# Changing a minibinder against inorganic diphosphatase from Bacilli

Target sequence: MKFKERIFSGVIDRPVGFEDSFGNVYPINYGYIPELMGGDGEEQDVYIVSHDQQQPLEVFTGKLVAIIRRRDDIEDKWVLAPLDEKVNKDLIAEQTYFMEQYFDSWIEMVEENNDSSKGGYK

Starting binder sequence: MSREARAIARQYRQEIRDAAGMIRHVIRKLQEAIERGEDDSAEFRYLTRELRNYMRIGAELERGYAEFLAAEARLQ

Structure prediction before any mutation:
């Protein structure tokens, strides 16, 4: 009820094992949500975070659970997770540190920002 | 431009943006160190080397992107 309004489908263009030009090897799947524009004029970037060991993917559908903000950057990163998981800030920090260590980042959890439909207590 | 070529172009643009962000972050850290009088520290020297490295990688990415686009233009 409270969280189902935030389901998105992403295209994975940096799957698990992808090595970028900086030498980072992606331990999780990363990609973007087609036709959803982010603050930088490109399609919205997403990390996939899960309690389960991830395999390389081409697509992923899940719930928005967090937004990662970076100081002095209009670009943010969304975090999607499987519909049947409850992920916390610590797991997100752990799985995104490989990249976010190079920035002054913080995590804003979405679960505490319930839509008002429900059941959520306020 | 084909779908495959657009995907490659997107990857270039994404890494170029990553380089720009890393450069901005390191410059801010260096500026803060100067303000604290720590511009002779081991951390300052490390950050200076990292800045140089990110600038080199960013320049290589920009060149590669330009060459990719030029090659795509010739294949049309």
């Amino acid at each position: 009820m409270k969280f189902k309004e935030r389901i998105f489908s992403g295209v994975i263009d940096r799957p698990v094992g992808f090595e970028d030009s900086f030498g980072n090897v992606y331990p999780i799947n990363y990609g973007y949500i087609p036709e959803l524009m982010g603050g930088d004029g490109e399609e919205q970037d997403v990390y996939i975070v899960s309690h389960d060991q991830q395999q390389p993917l081409e697509v992923f559908t899940g719930k928005l659970v967090a937004i990662i903000r970076r100081r002095d950057d209009i670009e943010d990163k969304w975090v999607l997770a499987p519909l049947d998981e409850k992920v916390n800030k610590d797991l997100i920090a752990e799985q995104t540190y490989f990249m976010e260590q190079y920035f002054d980042s913080w995590i804003e959890m979405v679960e505490e920002n319930n839509d008002s439909s429900k059941g959520g207590y306020k | 431009m084909s779908r495959e070529a657009r995907a490659i172009a997107r990857q270039y643009r994404q890494e170029i943006r990553d380089a720009a962000g890393m450069i901005r972050h390191v410059i801010r850290k260096l500026q803060e160190a100067i303000e604290r009088g720590e511009d002779d520290s081991a951390e300052f020297r490390y950050l200076t080397r990292e800045l140089r490295n990110y600038m080199r990688i960013g320049a290589e990415l920009e060149r590669g992107y330009a060459e990719f686009l030029a090659a795509e233009a010739r294949l049309q």

All structures and binding outcomes here are computed predictions, not measurements.

## Arg24→Ser and Arg28→Asp

When Arg24→Ser and Arg28→Asp are applied to the binder's first helix, binding is predicted to weaken. Arg24 loses its salt bridge to target Asp73, and Arg28 its bridges to target Asp72 and Asp104. Neither replacement holds a contact, so this acidic patch probably prefers long, positive side chains. The starting design remains the running best.

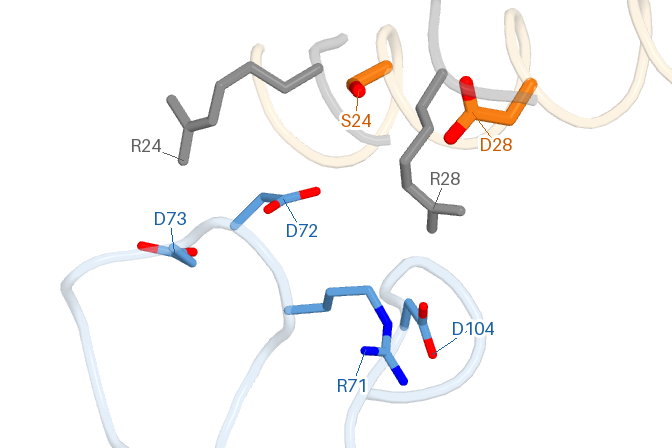
Arg24→Ser and Arg28→Asp, old side chains gray and new orange, with target Arg71, Asp72, Asp73 and Asp104 in blue. Dashes in these pictures mark polar contacts in a single prediction; some don't hold up in repeat predictions, and the text doesn't count them.

## Asp18→Tyr and Glu32→Tyr

With Asp18→Tyr and Glu32→Tyr included, the binder is expected to fall far below the running best. Tyr18 lies against target Phe22 and Met99 but gives up the salt bridge to target Arg14, while position 32 hardly participates. Lost charge or added bulk at 18 may be responsible.

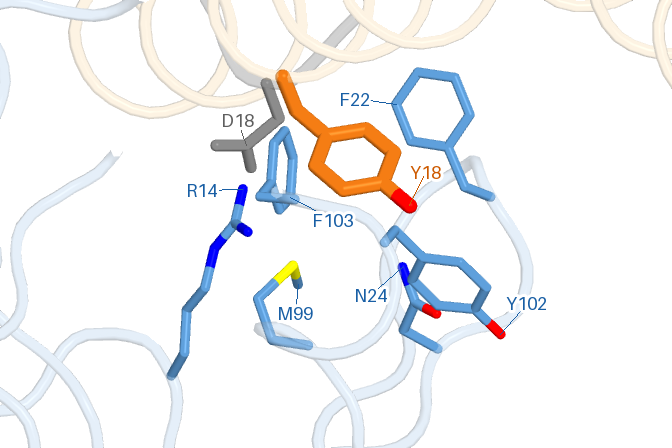
Asp18→Tyr with target Arg14, Phe22 and Met99.

## Arg28→Pro and Ile57→Leu

What Arg28→Pro and Ile57→Leu do to predicted binding is weaken it greatly. On the second helix, Leu57 meets target Phe22 as isoleucine does. Pro28 abandons target Arg71, Asp72 and Asp104 and, lacking a backbone amide hydrogen, may also distort the first helix.

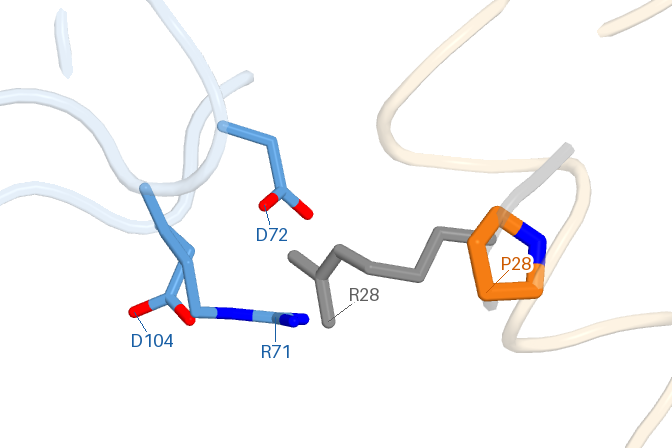
Arg28→Pro with target Arg71, Asp72 and Asp104.

## Glu15→Asp

After Glu15→Asp, the modelled affinity is higher. The shorter acid keeps its hydrogen bonds to target Ser21, gains a salt bridge to target Arg14 and touches target Phe22. It seems to place its charge better, although binder Asp18 loses its own bridge to that arginine. This mutant becomes the running best.

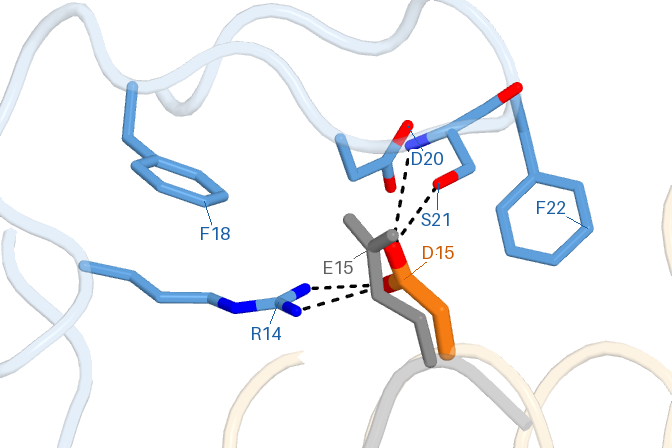
Glu15→Asp with target Arg14, Asp20, Ser21 and Phe22.

## Arg24→Ile and Ile57→Glu

Against the running best, Arg24→Ile with Ile57→Glu is predicted to bind more weakly. Ile24 touches target Asp72 but cannot pair with target Asp73, and Glu57 sets a charge against the nonpolar ring of target Phe22. Either mismatch could explain the loss.

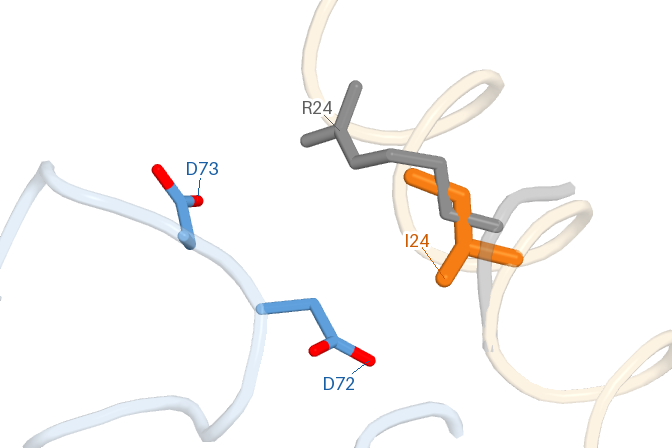
Arg24→Ile with target Asp72 and Asp73.

## Ala19→Ile and Gly21→Met

When Ala19→Ile and Gly21→Met are applied, computed binding weakens sharply. Ile19 still meets target Phe22, and Met21 reaches target Asp72, Asp73 and Phe103, where glycine only grazes the last. More contact need not help: these larger side chains may crowd the first helix against the target.

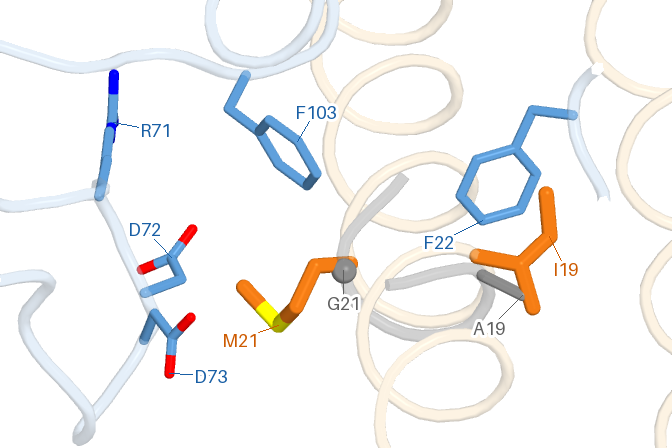
Ala19→Ile and Gly21→Met with target Phe22, Asp72, Asp73 and Phe103.

## Gly58→Ala

With Gly58→Ala included, the binder is expected to track the running best closely. Alanine generally favors a helix, but neither residue makes lasting target contact from this second-helix position. The change is not kept.

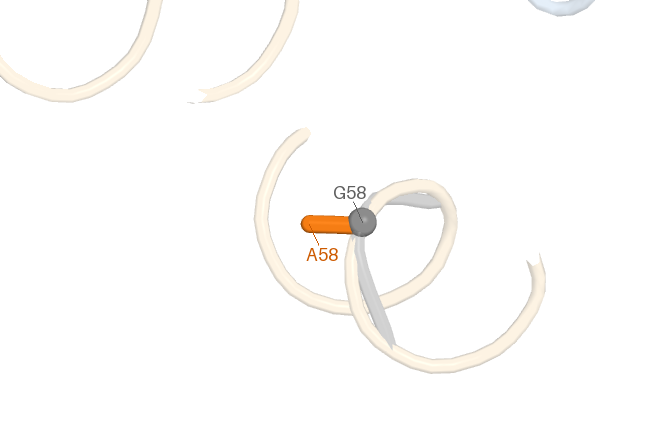
Gly58→Ala, with no target residue near enough to draw.

## Arg17→Glu

What Arg17→Glu does to predicted binding is leave it about as it is. Arg17 bridges to target Asp40, Glu42, Asp45 and Glu75, whereas Glu17 pairs with target Arg70 and Lys77. Each also sits near like charge, so this mixed patch apparently accommodates either sign. Arg17 stays.

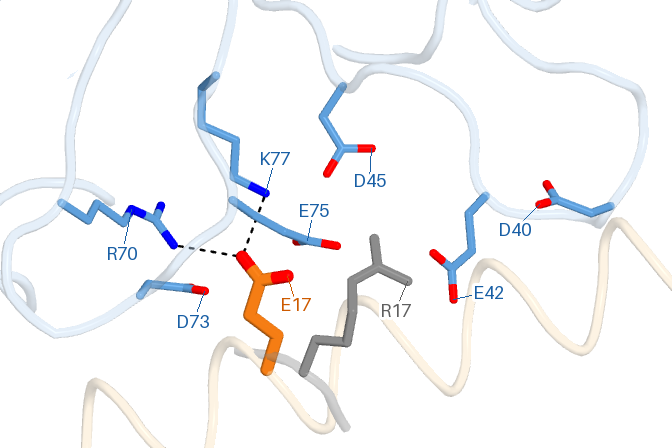
Arg17→Glu with target Asp40, Glu42, Asp45, Arg70, Glu75 and Lys77.

## Arg10→Trp and Arg13→Pro

After Arg10→Trp and Arg13→Pro, the modelled affinity is much lower. Arg10 forms salt bridges with target Asp13, Glu42, Glu43 and Asp45, while tryptophan merely rests on the first of these. Pro13 loses the bridge to target Glu42. Both lost charge pairing and a disturbed helix are plausible causes.

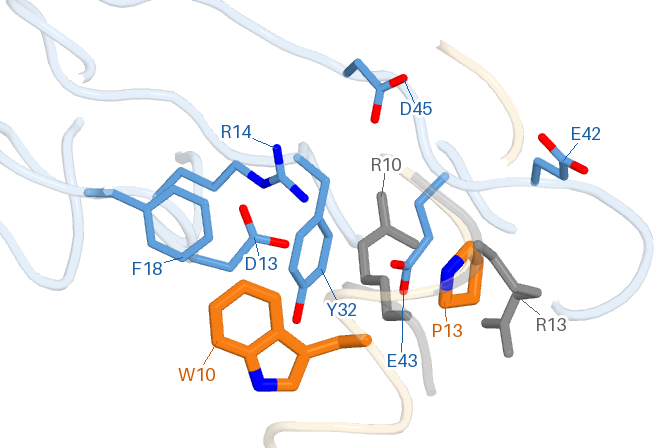
Arg10→Trp and Arg13→Pro with target Asp13, Glu42, Glu43 and Asp45.

## Met22→Val and Arg24→Tyr

Compared with the running best, Met22→Val with Arg24→Tyr gives far weaker predicted binding. Flexible Met22 spans target Phe22, Tyr102 and Phe103, and the shorter valine misses the first of these rings. Tyr24 touches target Asp72 but forfeits the salt bridge to target Asp73, so either change may contribute.

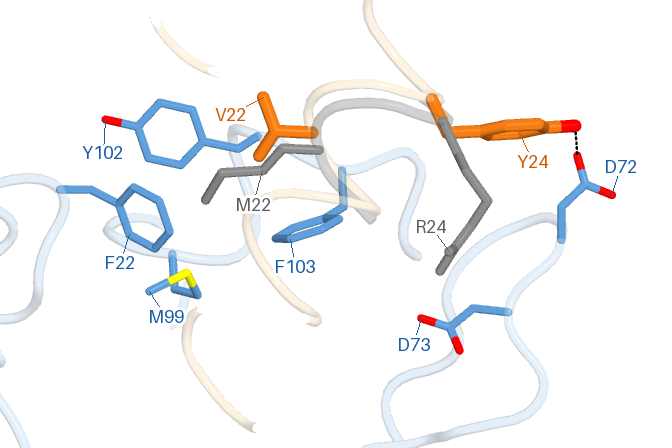
Met22→Val and Arg24→Tyr with target Phe22, Asp72, Asp73, Tyr102 and Phe103.

## Arg13→His

When Arg13→His is applied, binding is predicted to persist roughly unchanged. A hydrogen bond to target Glu42 replaces the salt bridge, suggesting that a polar contact suffices here. The running best keeps Arg13.

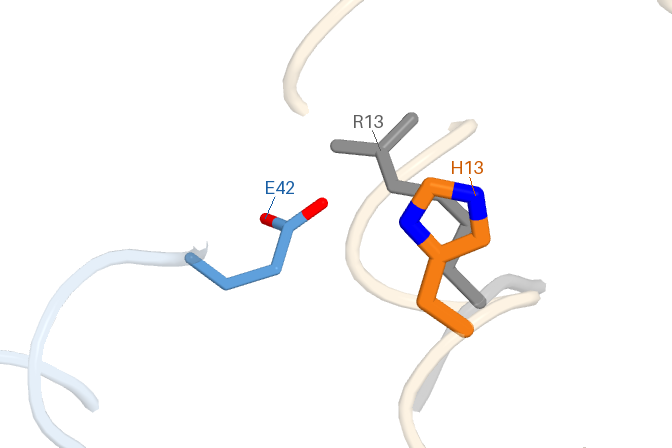
Arg13→His with target Glu42.

## Met22→Val and Leu61→Lys

As long as Met22→Val and Leu61→Lys are included, the binder is expected to trail the running best by a wide margin. Of the target's aromatic cluster, Val22 retains only Phe103. On the second helix, Lys61 exchanges packing against target Ser21 for a hydrogen bond. Reduced nonpolar coverage is a likely cost of the pair.

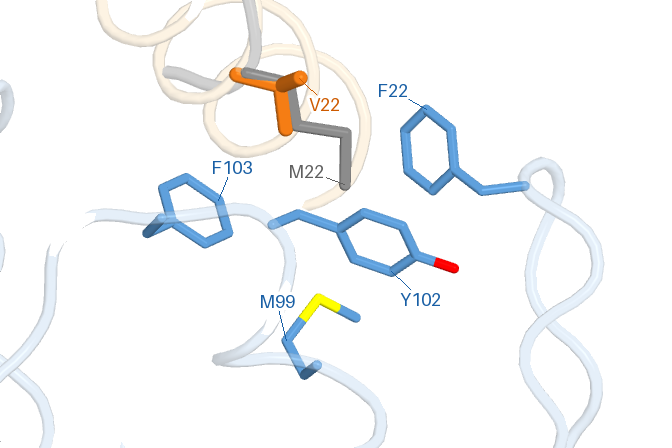
Met22→Val with target Phe22, Met99, Tyr102 and Phe103.

## Ala19→Leu and Met22→Ser

What Ala19→Leu and Met22→Ser do to computed binding is weaken it severely. Leu19 keeps alanine's contact with target Phe22, but small, polar Ser22 lets go of target Phe22 and Tyr102. Shortening Met22 again accompanies a large loss, though always alongside another change.

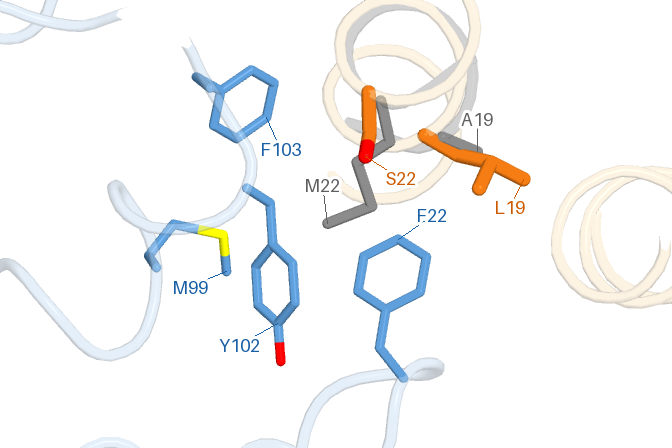
Ala19→Leu and Met22→Ser with target Phe22, Tyr102 and Phe103.

## Gln14→Ile and Glu72→Gln

After Gln14→Ile and Glu72→Gln, the predicted affinity is higher. Ile14 still lies against target Arg14 and Tyr30, without glutamine's hydrogen bond to the tyrosine, so a nonpolar surface may fit better there. Binder residue 72 has no lasting contact, but removing its negative charge could help against an acidic target surface. Both changes enter the running best.

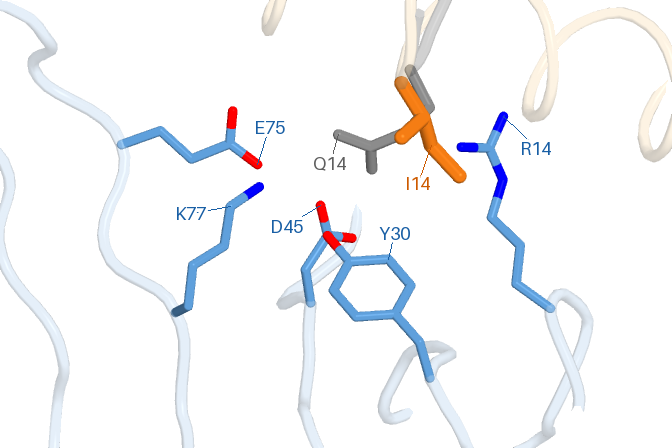
Gln14→Ile with target Arg14, Tyr30 and Asp45.

## Tyr54→Phe and Leu61→Lys

Against the running best, Tyr54→Phe with Leu61→Lys is computed to bind more weakly. Tyr54 only brushes target Tyr102, whereas Phe54 settles against it and target Phe22. Lys61 again trades packing for a hydrogen bond to target Ser21, and binder Asp15 again loses its bond to that serine's backbone. The repetition casts suspicion on lysine without isolating it.

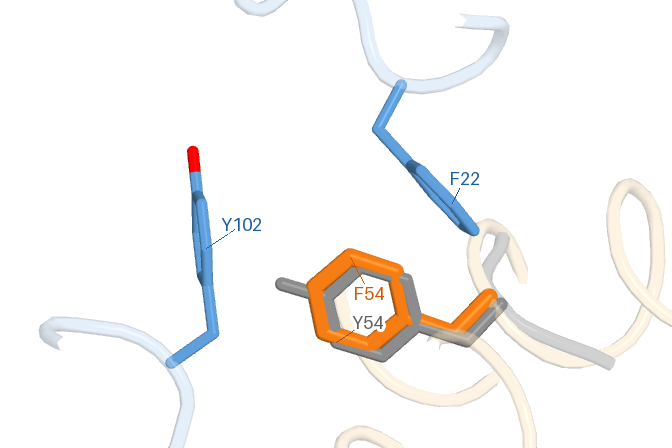
Tyr54→Phe with target Phe22 and Tyr102.

## Ala19→Gly and Glu50→Leu

When Ala19→Gly and Glu50→Leu are applied, binding is predicted to strengthen. Gly19 nearly loses touch with target Phe22, while binder Tyr54 gains contact with it, so removing the methyl group may let the ring settle against the second helix. Position 50 holds no target contact before or after, although an indirect effect is possible. Both changes are carried forward.

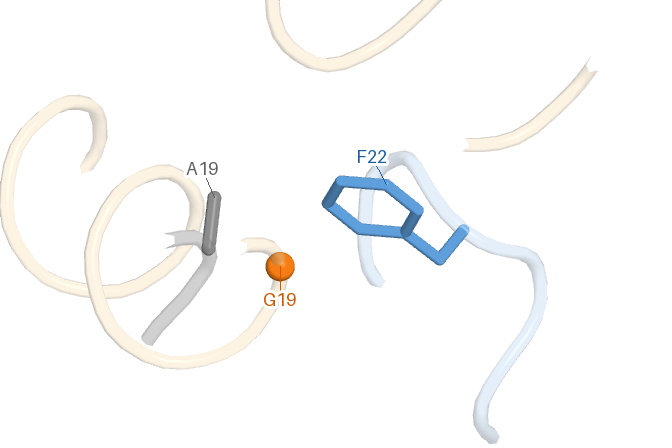
Ala19→Gly with target Phe22.

## Gln11→Ser and His25→Tyr

With Gln11→Ser and His25→Tyr included, the binder is expected to stay level with the running best. Ser11 preserves hydrogen bonding to target Arg14, though not to target Asp13, and Tyr25 leans on target Tyr102 as histidine does. Neither change is kept.

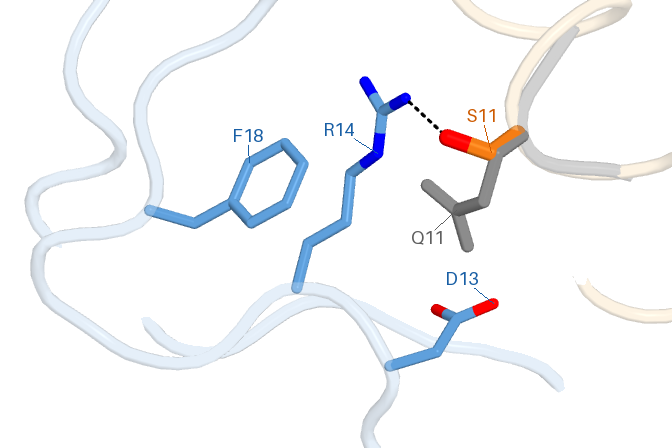
Gln11→Ser with target Asp13, Arg14 and Phe18.

## Asp18→Asn and Glu35→Asp

Asp18→Asn and Glu35→Asp leave modelled binding much as it is. Asn18 stays against target Met99 but drops the salt bridge to target Arg70, and position 35 remains out of contact. Size may matter more than charge at 18. The running best is unchanged.

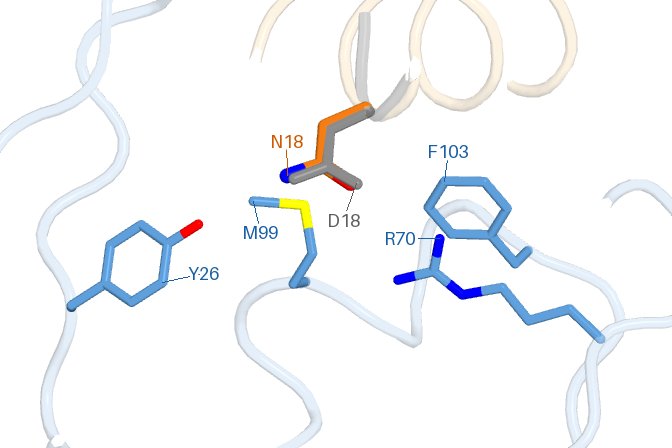
Asp18→Asn with target Tyr26, Arg70, Met99 and Phe103.

## His25→Tyr

After His25→Tyr alone, the predicted affinity is about the same. Either ring rests against target Tyr102, and the larger one brings no evident benefit. His25 stays.

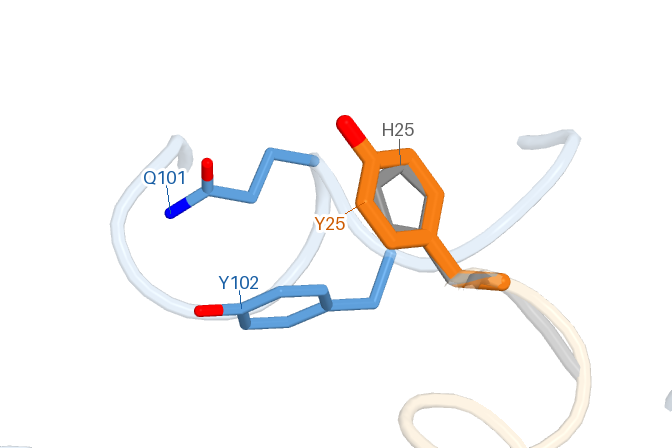
His25→Tyr with target Gln101 and Tyr102.

## Glu15→Asp, Gln14→Ile, Glu72→Gln, Ala19→Gly and Glu50→Leu together

The best design overall carries these five changes. It is predicted to bind far better than the start, and its interface is modelled with confidence.

Final binder sequence: MSREARAIARQYRIDIRDGAGMIRHVIRKLQEAIERGEDDSAEFRYLTRLLRNYMRIGAELERGYAEFLAAQARLQ

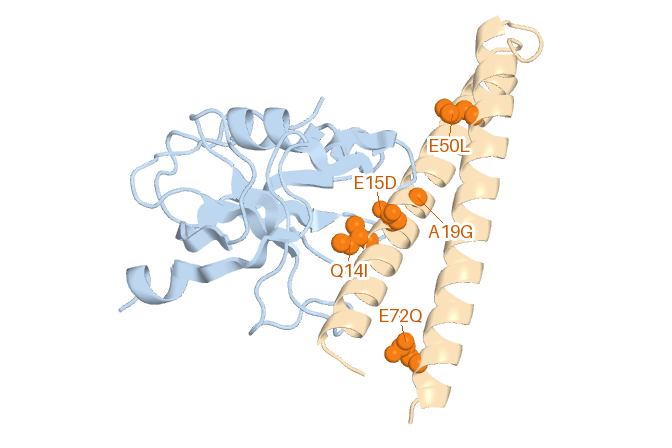
The final complex, target pale blue and binder pale orange, with side chains that differ from the start as orange spheres.

## What this target wants from a binder

The predictions favor a first helix that matches the target's charges. Binder Arg10 and Arg13 face the acids around target Asp13, Glu42 and Asp45, although histidine also serves at 13. A short acid at 15, reaching target Arg14 and Ser21, is the only gain traced to a single change. Isoleucine appears to suit 14. Position 11 accepts a smaller hydrogen-bonding residue, 17 either charge, and 18 aspartate or asparagine.

Around target Phe22 and Tyr102, the predictions favor a long, nonpolar side chain at binder position 22, a ring at 25, and minimal bulk at 19 and 21. Binder Tyr54, Ile57 and Leu61 complete this packing from the second helix.

They disfavor shortening Met22, bulky residues at 18, 19 or 21, charges at 57 or 61, and prolines within the first helix. Mutants that replace Arg10, Arg24 or Arg28 also fare worse, although the latter two are not among the final design's steady contacts. All of these warnings come from paired changes, so each residue's share remains an inference.